Biochemist: The target is a bacterial TusA-related sulfurtransferase: MSNSCDADYFLDITSDVCPITFVKTKLKLEKMQVGETLSVRLKGEEPRRNVPESVQELGHLILKLEPEVIAEGVSVFHLLIQKKG

The starting nanobody, numbered sequentially along its chain, is: QVQLVESGGGSVQAGGSLRLSCAASGKTSELLAMGWFRQAPGKEREGVAALNLLLDKTYYADSVKGRFTVSLDNAKNTVYLQMNSLKPEDTALYYCAASFALYYYVLRPGNYDYWGQGTQVTVSA

Backbone model:
């Protein structure tokens, strides 16, 4: 299992729907220091597109977005964000 | 679960143009990145151009900026590479690649899991 244990923080929003998915992600990022990383576990086509797009609009860096299970049609993804100033 | 088939390679004189095509089939709706790579004899495979399919951004190697254009036809699941002002240095085997993941370094071959067989581009002086 290829986990991202290198992130400074973790947030699981697979049980949430928009706009709560983004709100939780934004609030978590607001508590972090510049340069720290956040791994977000999210589910569904809408959060997969909307959360990364919104985070990028806030000025943060998207380092990686990958499916949780390789070689399967998966609705769960891991998004790695680096907080920027 | 993704198959990629390149076409459009050939021979052309310097200054000419070619358009490469990459037809994708399989689980194409879940792809997050696609790109064009090339390998000249005796050299390592290098990134040429790439598409971030999530955020609709394009990326180019410095050596091809202003001359090459990558584009996507969603209706045909086909990615194109328009190559203009070709130089002998562009001679290489060109590969299409795809990934279900998006990485920061989109022009790195190691970030791609699915590859085509390649199409030869030869540019004579």
């Amino acid at each position: 299992m290829s986990n991202s244990c290198d992130a400074d923080y973790f947030l699981d929003i697979t049980s949430d729907v928009c706009p709560i998915t983004f709100v939780k992600t934004k609030l978590k990022l607001e508590k972090m220091q510049v340069g720290e990383t956040l791994s977000v576990r999210l589910k569904g086509e809408e959060p997969r597109r909307n959360v990364p797009e919104s985070v990028q609009e806030l000025g943060h860096l998207i380092l990686k977005l990958e499916p949780e299970v390789i070689a399967e049609g998966v609705s769960v993804f891991h998004l790695l964000i680096q907080k920027k100033g | 679960q993704v198959q990629l088939v390149e076409s459009g390679g050939g021979s052309v004189q310097a200054g000419g143009s070619l358009r490469l095509s990459c037809a994708a089939s399989g689980k194409t709706s879940e792809l997050l990145a696609m790109g064009w790579f090339r390998q000249a004899p005796g050299k390592e495979r290098e990134g040429v151009a790439a598409l971030n399919l999530l955020l609709d951004k394009t990326y180019y190697a410095d050596s091809v900026k202003g001359r090459f254009t990558v584009s996507l036809d969603n209706a045909k699941n086909t990615v194109y590479l328009q190559m203009n002002s070709l130089k002998p240095e562009d001679t290489a085997l060109y590969y299409c690649a795809a990934s279900f993941a998006l990485y920061y370094y989109v022009l790195r071959p190691g970030n791609y899991d699915y590859w085509g067989q390649g199409t030869q581009v030869t540019v004579s002086a």

Structural biologist: Every structure and binding effect we discuss is computed rather than measured.

Biochemist: Is the nanobody's Leu54Ser variant predicted to be the better binder?

Structural biologist: No, predicted worse. In CDR2, Leu54 rests against the target's helical Arg49 and Pro52, with a backbone hydrogen bond to Arg49. Serine yields no reliable model of the complex, perhaps because it offers too little nonpolar surface.

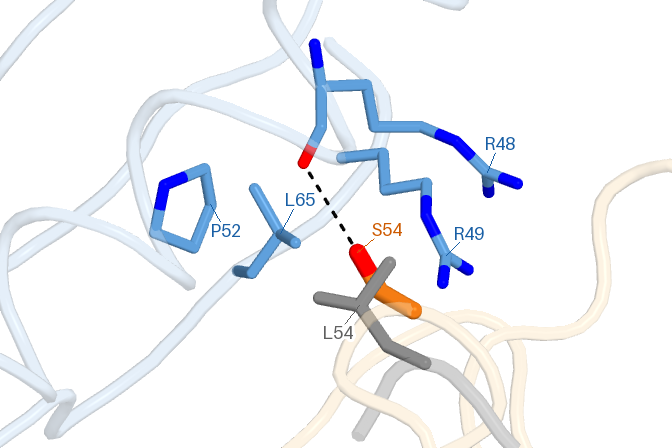
Leu54Ser, with the old side chain gray, the new one orange, and target Arg48, Arg49, Pro52 and Leu65 blue. In every panel, a dashed line is a polar contact in that particular model; only those that persist from model to model count as bonds in the text.

Biochemist: Does Tyr104Ser improve or worsen predicted binding?

Structural biologist: It worsens it. In CDR3, Tyr104 touches the target's Leu61 and Leu63 and pairs with the Leu63 backbone. With serine the placement becomes uncertain, suggesting that these strand leucines need hydrophobic cover.

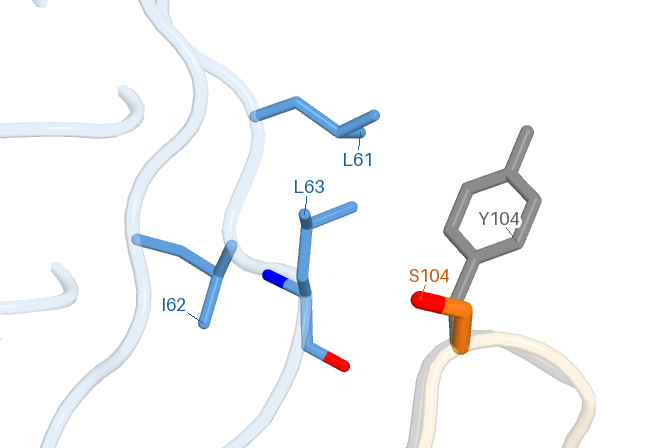
Tyr104Ser, overlaid on the earlier pose, near target Leu61, Ile62 and Leu63.

Biochemist: Does Leu55Met + Leu102Tyr leave affinity intact?

Structural biologist: Predicted affinity actually increases, making this the working design. In CDR2, Met55 trades leucine's contact with target Glu53 for Pro52 and Gln56. In CDR3, Tyr102 keeps the backbone hydrogen bond to target Leu65 and adds contact with Ile62. The binder's Lys27 also meets target Glu72. Broader packing may help, but neither substitution can take the credit alone.

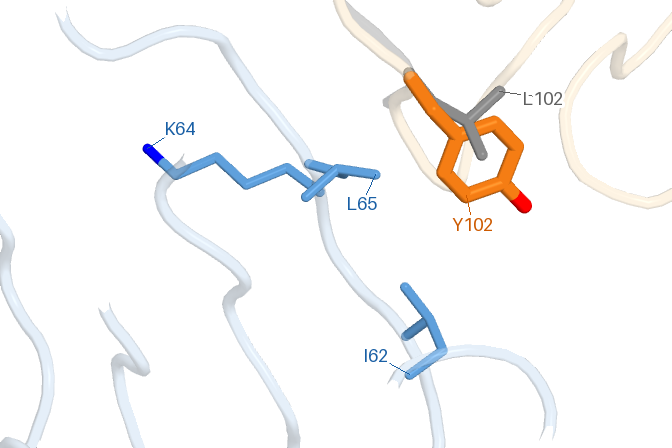
Leu102Tyr beside target Ile62, Lys64 and Leu65.

Biochemist: Does Tyr104Val compromise recognition of the target?

Structural biologist: No, predicted recognition is about the same, and we keep tyrosine. Valine gives up target Leu61 but retains both the packing and the backbone bond with Leu63, so the ring seems dispensable.

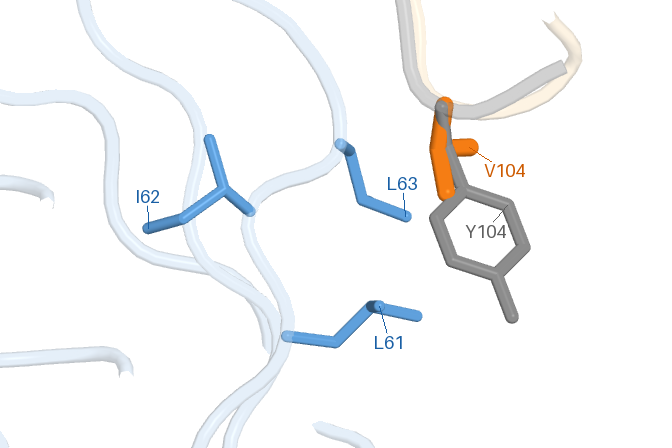
Tyr104Val beside target Leu61, Ile62 and Leu63.

Biochemist: Is binding impaired by Tyr102Met?

Structural biologist: Yes, it is predicted to be impaired. Tyrosine lies against target Ile62 and bonds to the Leu65 backbone, whereas methionine gives no dependable arrangement. A flexible chain may replace that flat side chain poorly.

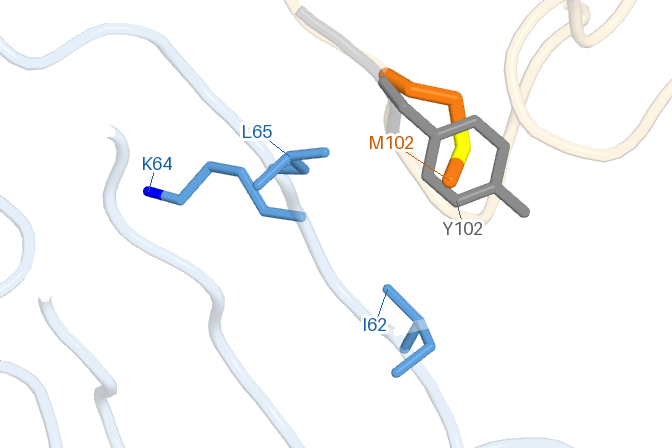
Tyr102Met near target Ile62, Lys64 and Leu65.

Biochemist: Is Lys27Asp + Ala101Leu predicted to make a better binder?

Structural biologist: No, predicted far worse. Lys27 in CDR1 touches target Glu72, and Ala101 in CDR3 touches Glu66. The variant cannot be placed with confidence. Aspartate might repel Glu72, or leucine might crowd Glu66, but this step cannot separate the two.

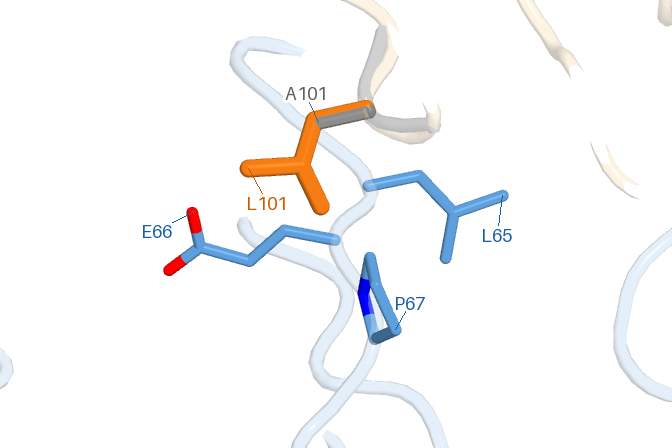
Ala101Leu, overlaid on the earlier pose, near target Leu65, Glu66 and Pro67.

Biochemist: Can you tell me whether Tyr103Arg improves or worsens binding?

Structural biologist: Neither; the prediction looks neutral, so tyrosine stays. This CDR3 residue leans on target Lys64 and hydrogen-bonds to Glu66. Arginine replaces those contacts with a salt bridge to Glu66, apparently an even trade.

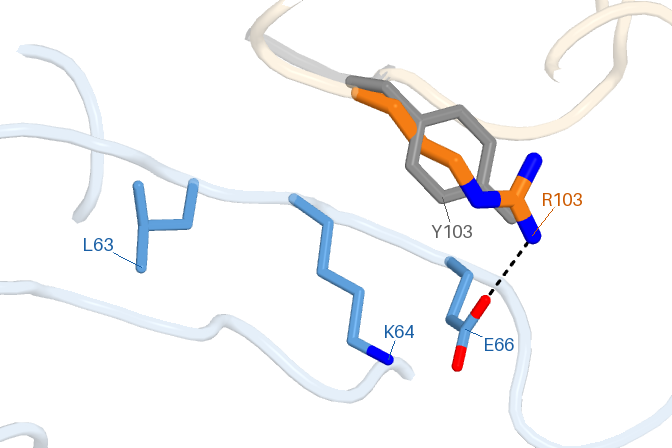
Tyr103Arg beside target Leu63, Lys64 and Glu66.

Biochemist: Is affinity intact after Leu32Glu + Tyr104Trp?

Structural biologist: No, predicted affinity drops sharply. Leu32 in CDR1 touches target Leu65, while Tyr104 covers Leu61 and Leu63. No trustworthy complex emerges. A charge against Leu65 or an oversized ring on the strand could each be responsible.

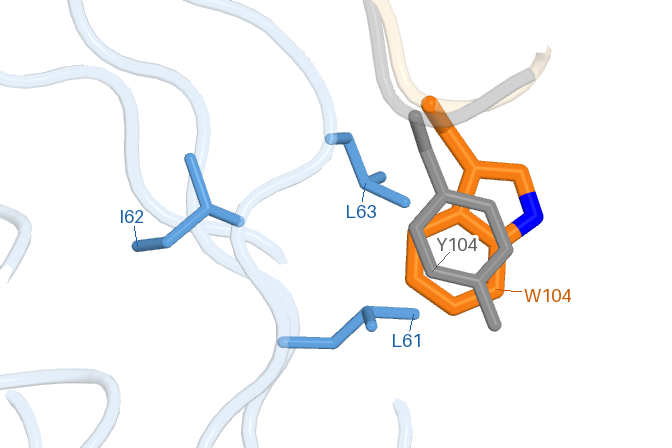
Tyr104Trp, overlaid on the earlier pose, near target Leu61, Ile62 and Leu63.

Biochemist: Does Leu54Val compromise recognition?

Structural biologist: No, predicted recognition improves, and this becomes the working design. Leucine touches target Arg49, Pro52 and Leu65. Valine keeps the latter two but loses Arg49, including the backbone bond. Fewer contacts don't explain a gain, though a compact side chain that, unlike serine, stays nonpolar may fit more easily.

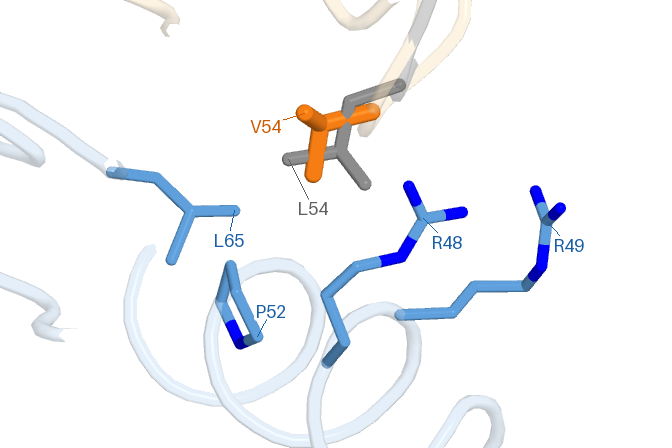
Leu54Val among target Arg48, Arg49, Pro52 and Leu65.

Biochemist: Is binding impaired by Tyr103Trp + Tyr104Leu?

Structural biologist: Yes, the model has it weaker. Trp103 still touches target Lys64 but loses the hydrogen bond to Glu66. Leu104 keeps both interactions with target Leu63 but not the Leu61 contact, and the binder's Val54 leaves Pro52. Since valine at 104 gives up Leu61 harmlessly, I suspect the Glu66 bond, though neither substitution is isolated.

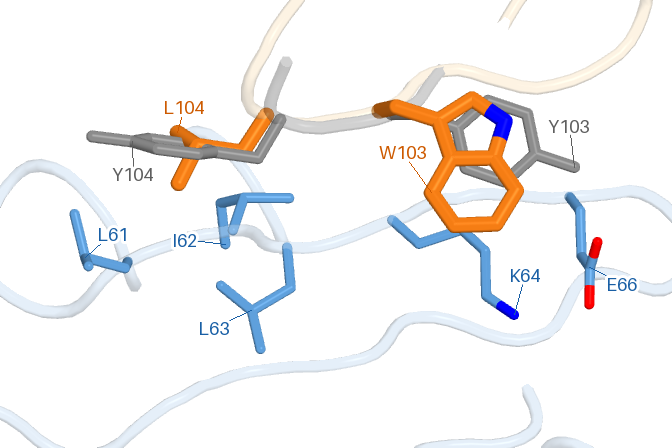
Tyr103Trp + Tyr104Leu along target Leu61, Ile62, Leu63, Lys64 and Glu66.

Biochemist: Is Tyr102Phe predicted to bind better?

Structural biologist: No, predicted far worse. Phenylalanine keeps the backbone bond to target Leu65 but loses Ile62. Elsewhere, the binder's Val54 loses Pro52, and Tyr103 loses its hydrogen bond to Glu66. Only a hydroxyl is removed, and it has no evident bonding partner, so the contacts don't fully explain the size of the effect.

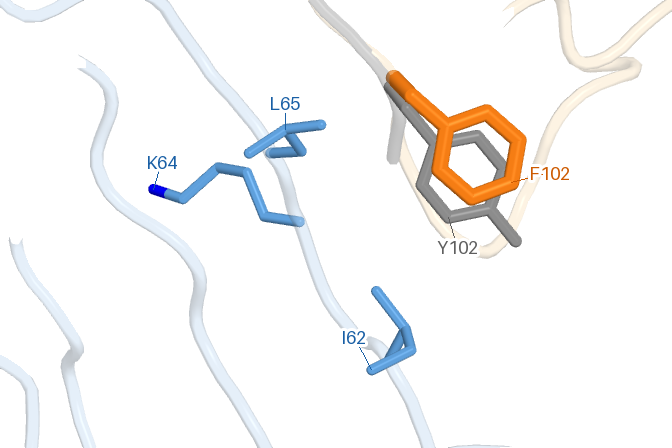
Tyr102Phe beside target Ile62, Lys64 and Leu65.

Biochemist: Does Leu32Val + Tyr103Leu improve or worsen binding?

Structural biologist: It greatly worsens predicted binding. In the working design, Leu32 touches target Arg48 and Leu65, and Tyr103 engages Lys64 and Glu66. The variant's position is unresolved. Valine has less reach, and leucine's side chain cannot hydrogen-bond to Glu66; either could matter.

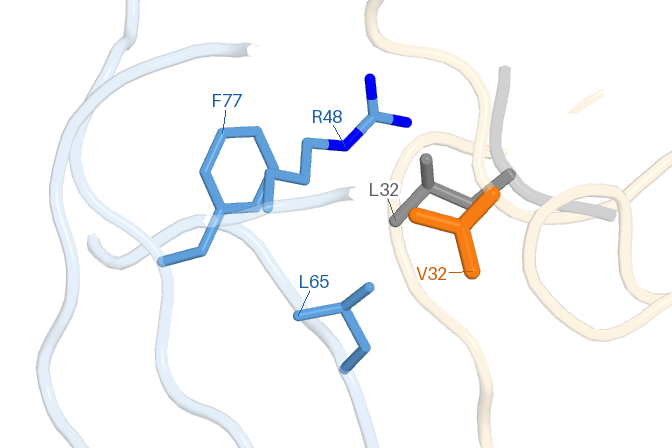
Leu32Val near target Arg48, Leu65 and Phe77.

Biochemist: Does Tyr104Pro leave affinity intact?

Structural biologist: No, expected affinity falls steeply, with no credible binding mode. Proline lacks the amide hydrogen and restricts the backbone, so it probably disrupts the pairing with target Leu63 that tyrosine, valine and leucine all maintain.

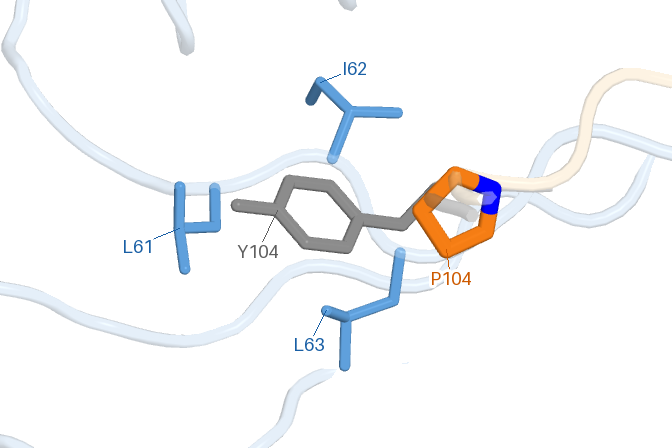
Tyr104Pro near target Leu61, Ile62 and Leu63.

Biochemist: Does Leu32Asp compromise recognition?

Structural biologist: Yes, predicted recognition is severely compromised. Leucine's contacts with target Arg48 and Leu65 give way to an uncertain placement. Despite the nearby arginine, a carboxylate seems ill suited here, perhaps because it must shed water to sit against Leu65.

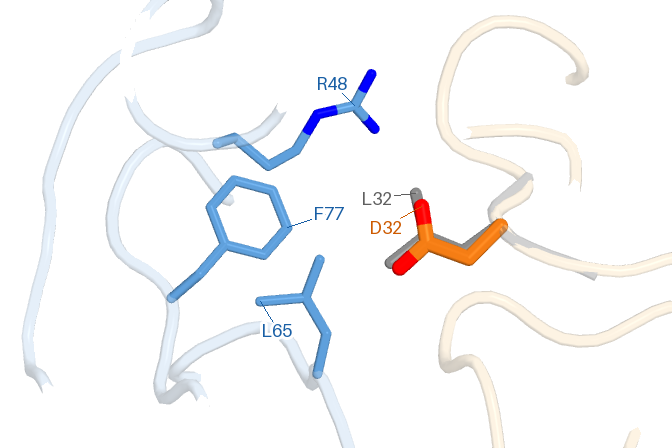
Leu32Asp, overlaid on the earlier pose, near target Arg48, Leu65 and Phe77.

Biochemist: Is binding impaired by Leu32Gln?

Structural biologist: Yes, heavily, in the prediction, and again no convincing complex forms. Glutamine is uncharged, so charge alone cannot be the trouble. The patch at target Leu65 and Arg48 appears to prefer leucine's nonpolar bulk.

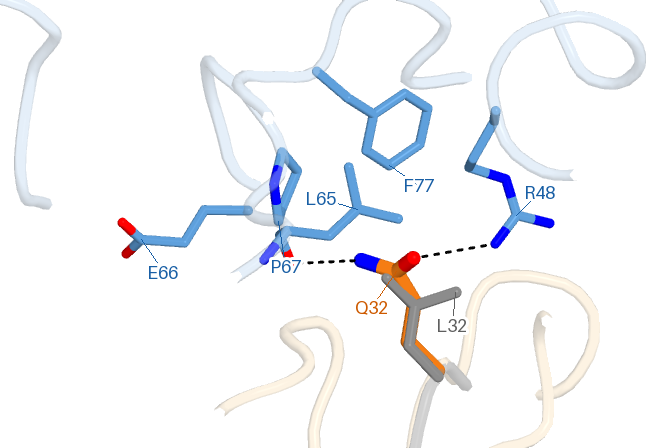
Leu32Gln near target Arg48, Leu65, Glu66, Pro67 and Phe77.

Biochemist: Is the Leu53Asp variant predicted to be the better binder?

Structural biologist: Yes, predicted far better, and it becomes the working design. In CDR2, Leu53 only grazes target Arg49. Aspartate forms salt bridges with Arg48 and Arg49, plus a backbone hydrogen bond to Arg48. The binder's Tyr102 gains contact with Lys64 and Tyr103 with Glu66, while Val54 leaves Pro52 and Leu65. Pairing with two arginines probably outweighs those losses and the like charge of nearby target Glu45.

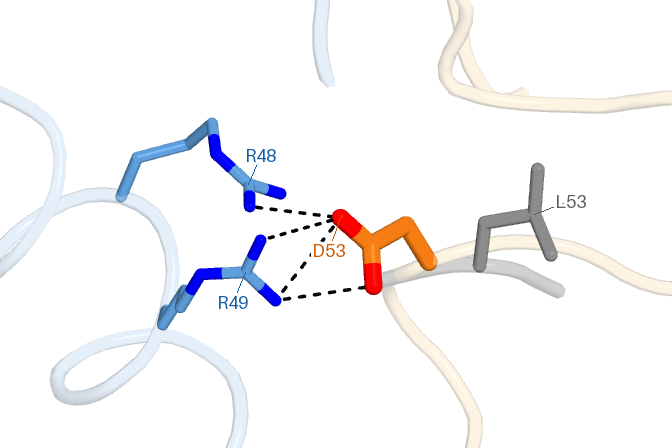
Leu53Asp beside target Arg48 and Arg49.

Biochemist: Which design is best overall?

Structural biologist: That one, carrying Leu53Asp + Leu54Val + Leu55Met + Leu102Tyr. It has a confidently modelled interface and is predicted to bind far better than the starting nanobody: QVQLVESGGGSVQAGGSLRLSCAASGKTSELLAMGWFRQAPGKEREGVAALNDVMDKTYYADSVKGRFTVSLDNAKNTVYLQMNSLKPEDTALYYCAASFAYYYYVLRPGNYDYWGQGTQVTVSA

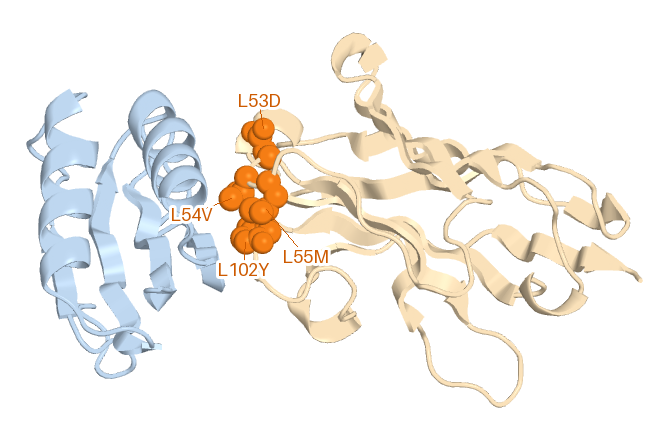
The final complex, with the target pale blue, the binder pale orange and side chains that differ from the start as orange spheres.

Biochemist: What does this target want from a binder?

Structural biologist: The predictions favor a CDR3 that pairs with the target's strand, through backbone bonds from binder 102 to Leu65 and from 104 to Leu63. They favor tyrosine at 102, over Ile62 and Lys64; a partner for Glu66 at 103, either tyrosine or arginine; and tyrosine or valine at 104 to cover Leu63. Alongside, the binder's Phe100 and Ala101 touch target Ile70 and Glu66.

At the target's helix, they favor aspartate at binder 53, facing Arg48 and Arg49, and compact valine at 54, whose backbone bonds to Gln56 in the final model. Met55 also touches Gln56, though its own contribution is unknown. Between helix and strand, binder 32 is best left as leucine.

They disfavor polar residues at 32, serine at 54 or 104, proline at 104, and methionine or even phenylalanine at 102. Placement of charge matters: aspartate is favored at 53, where it reaches both arginines, and disfavored at 32, where the target presents Leu65.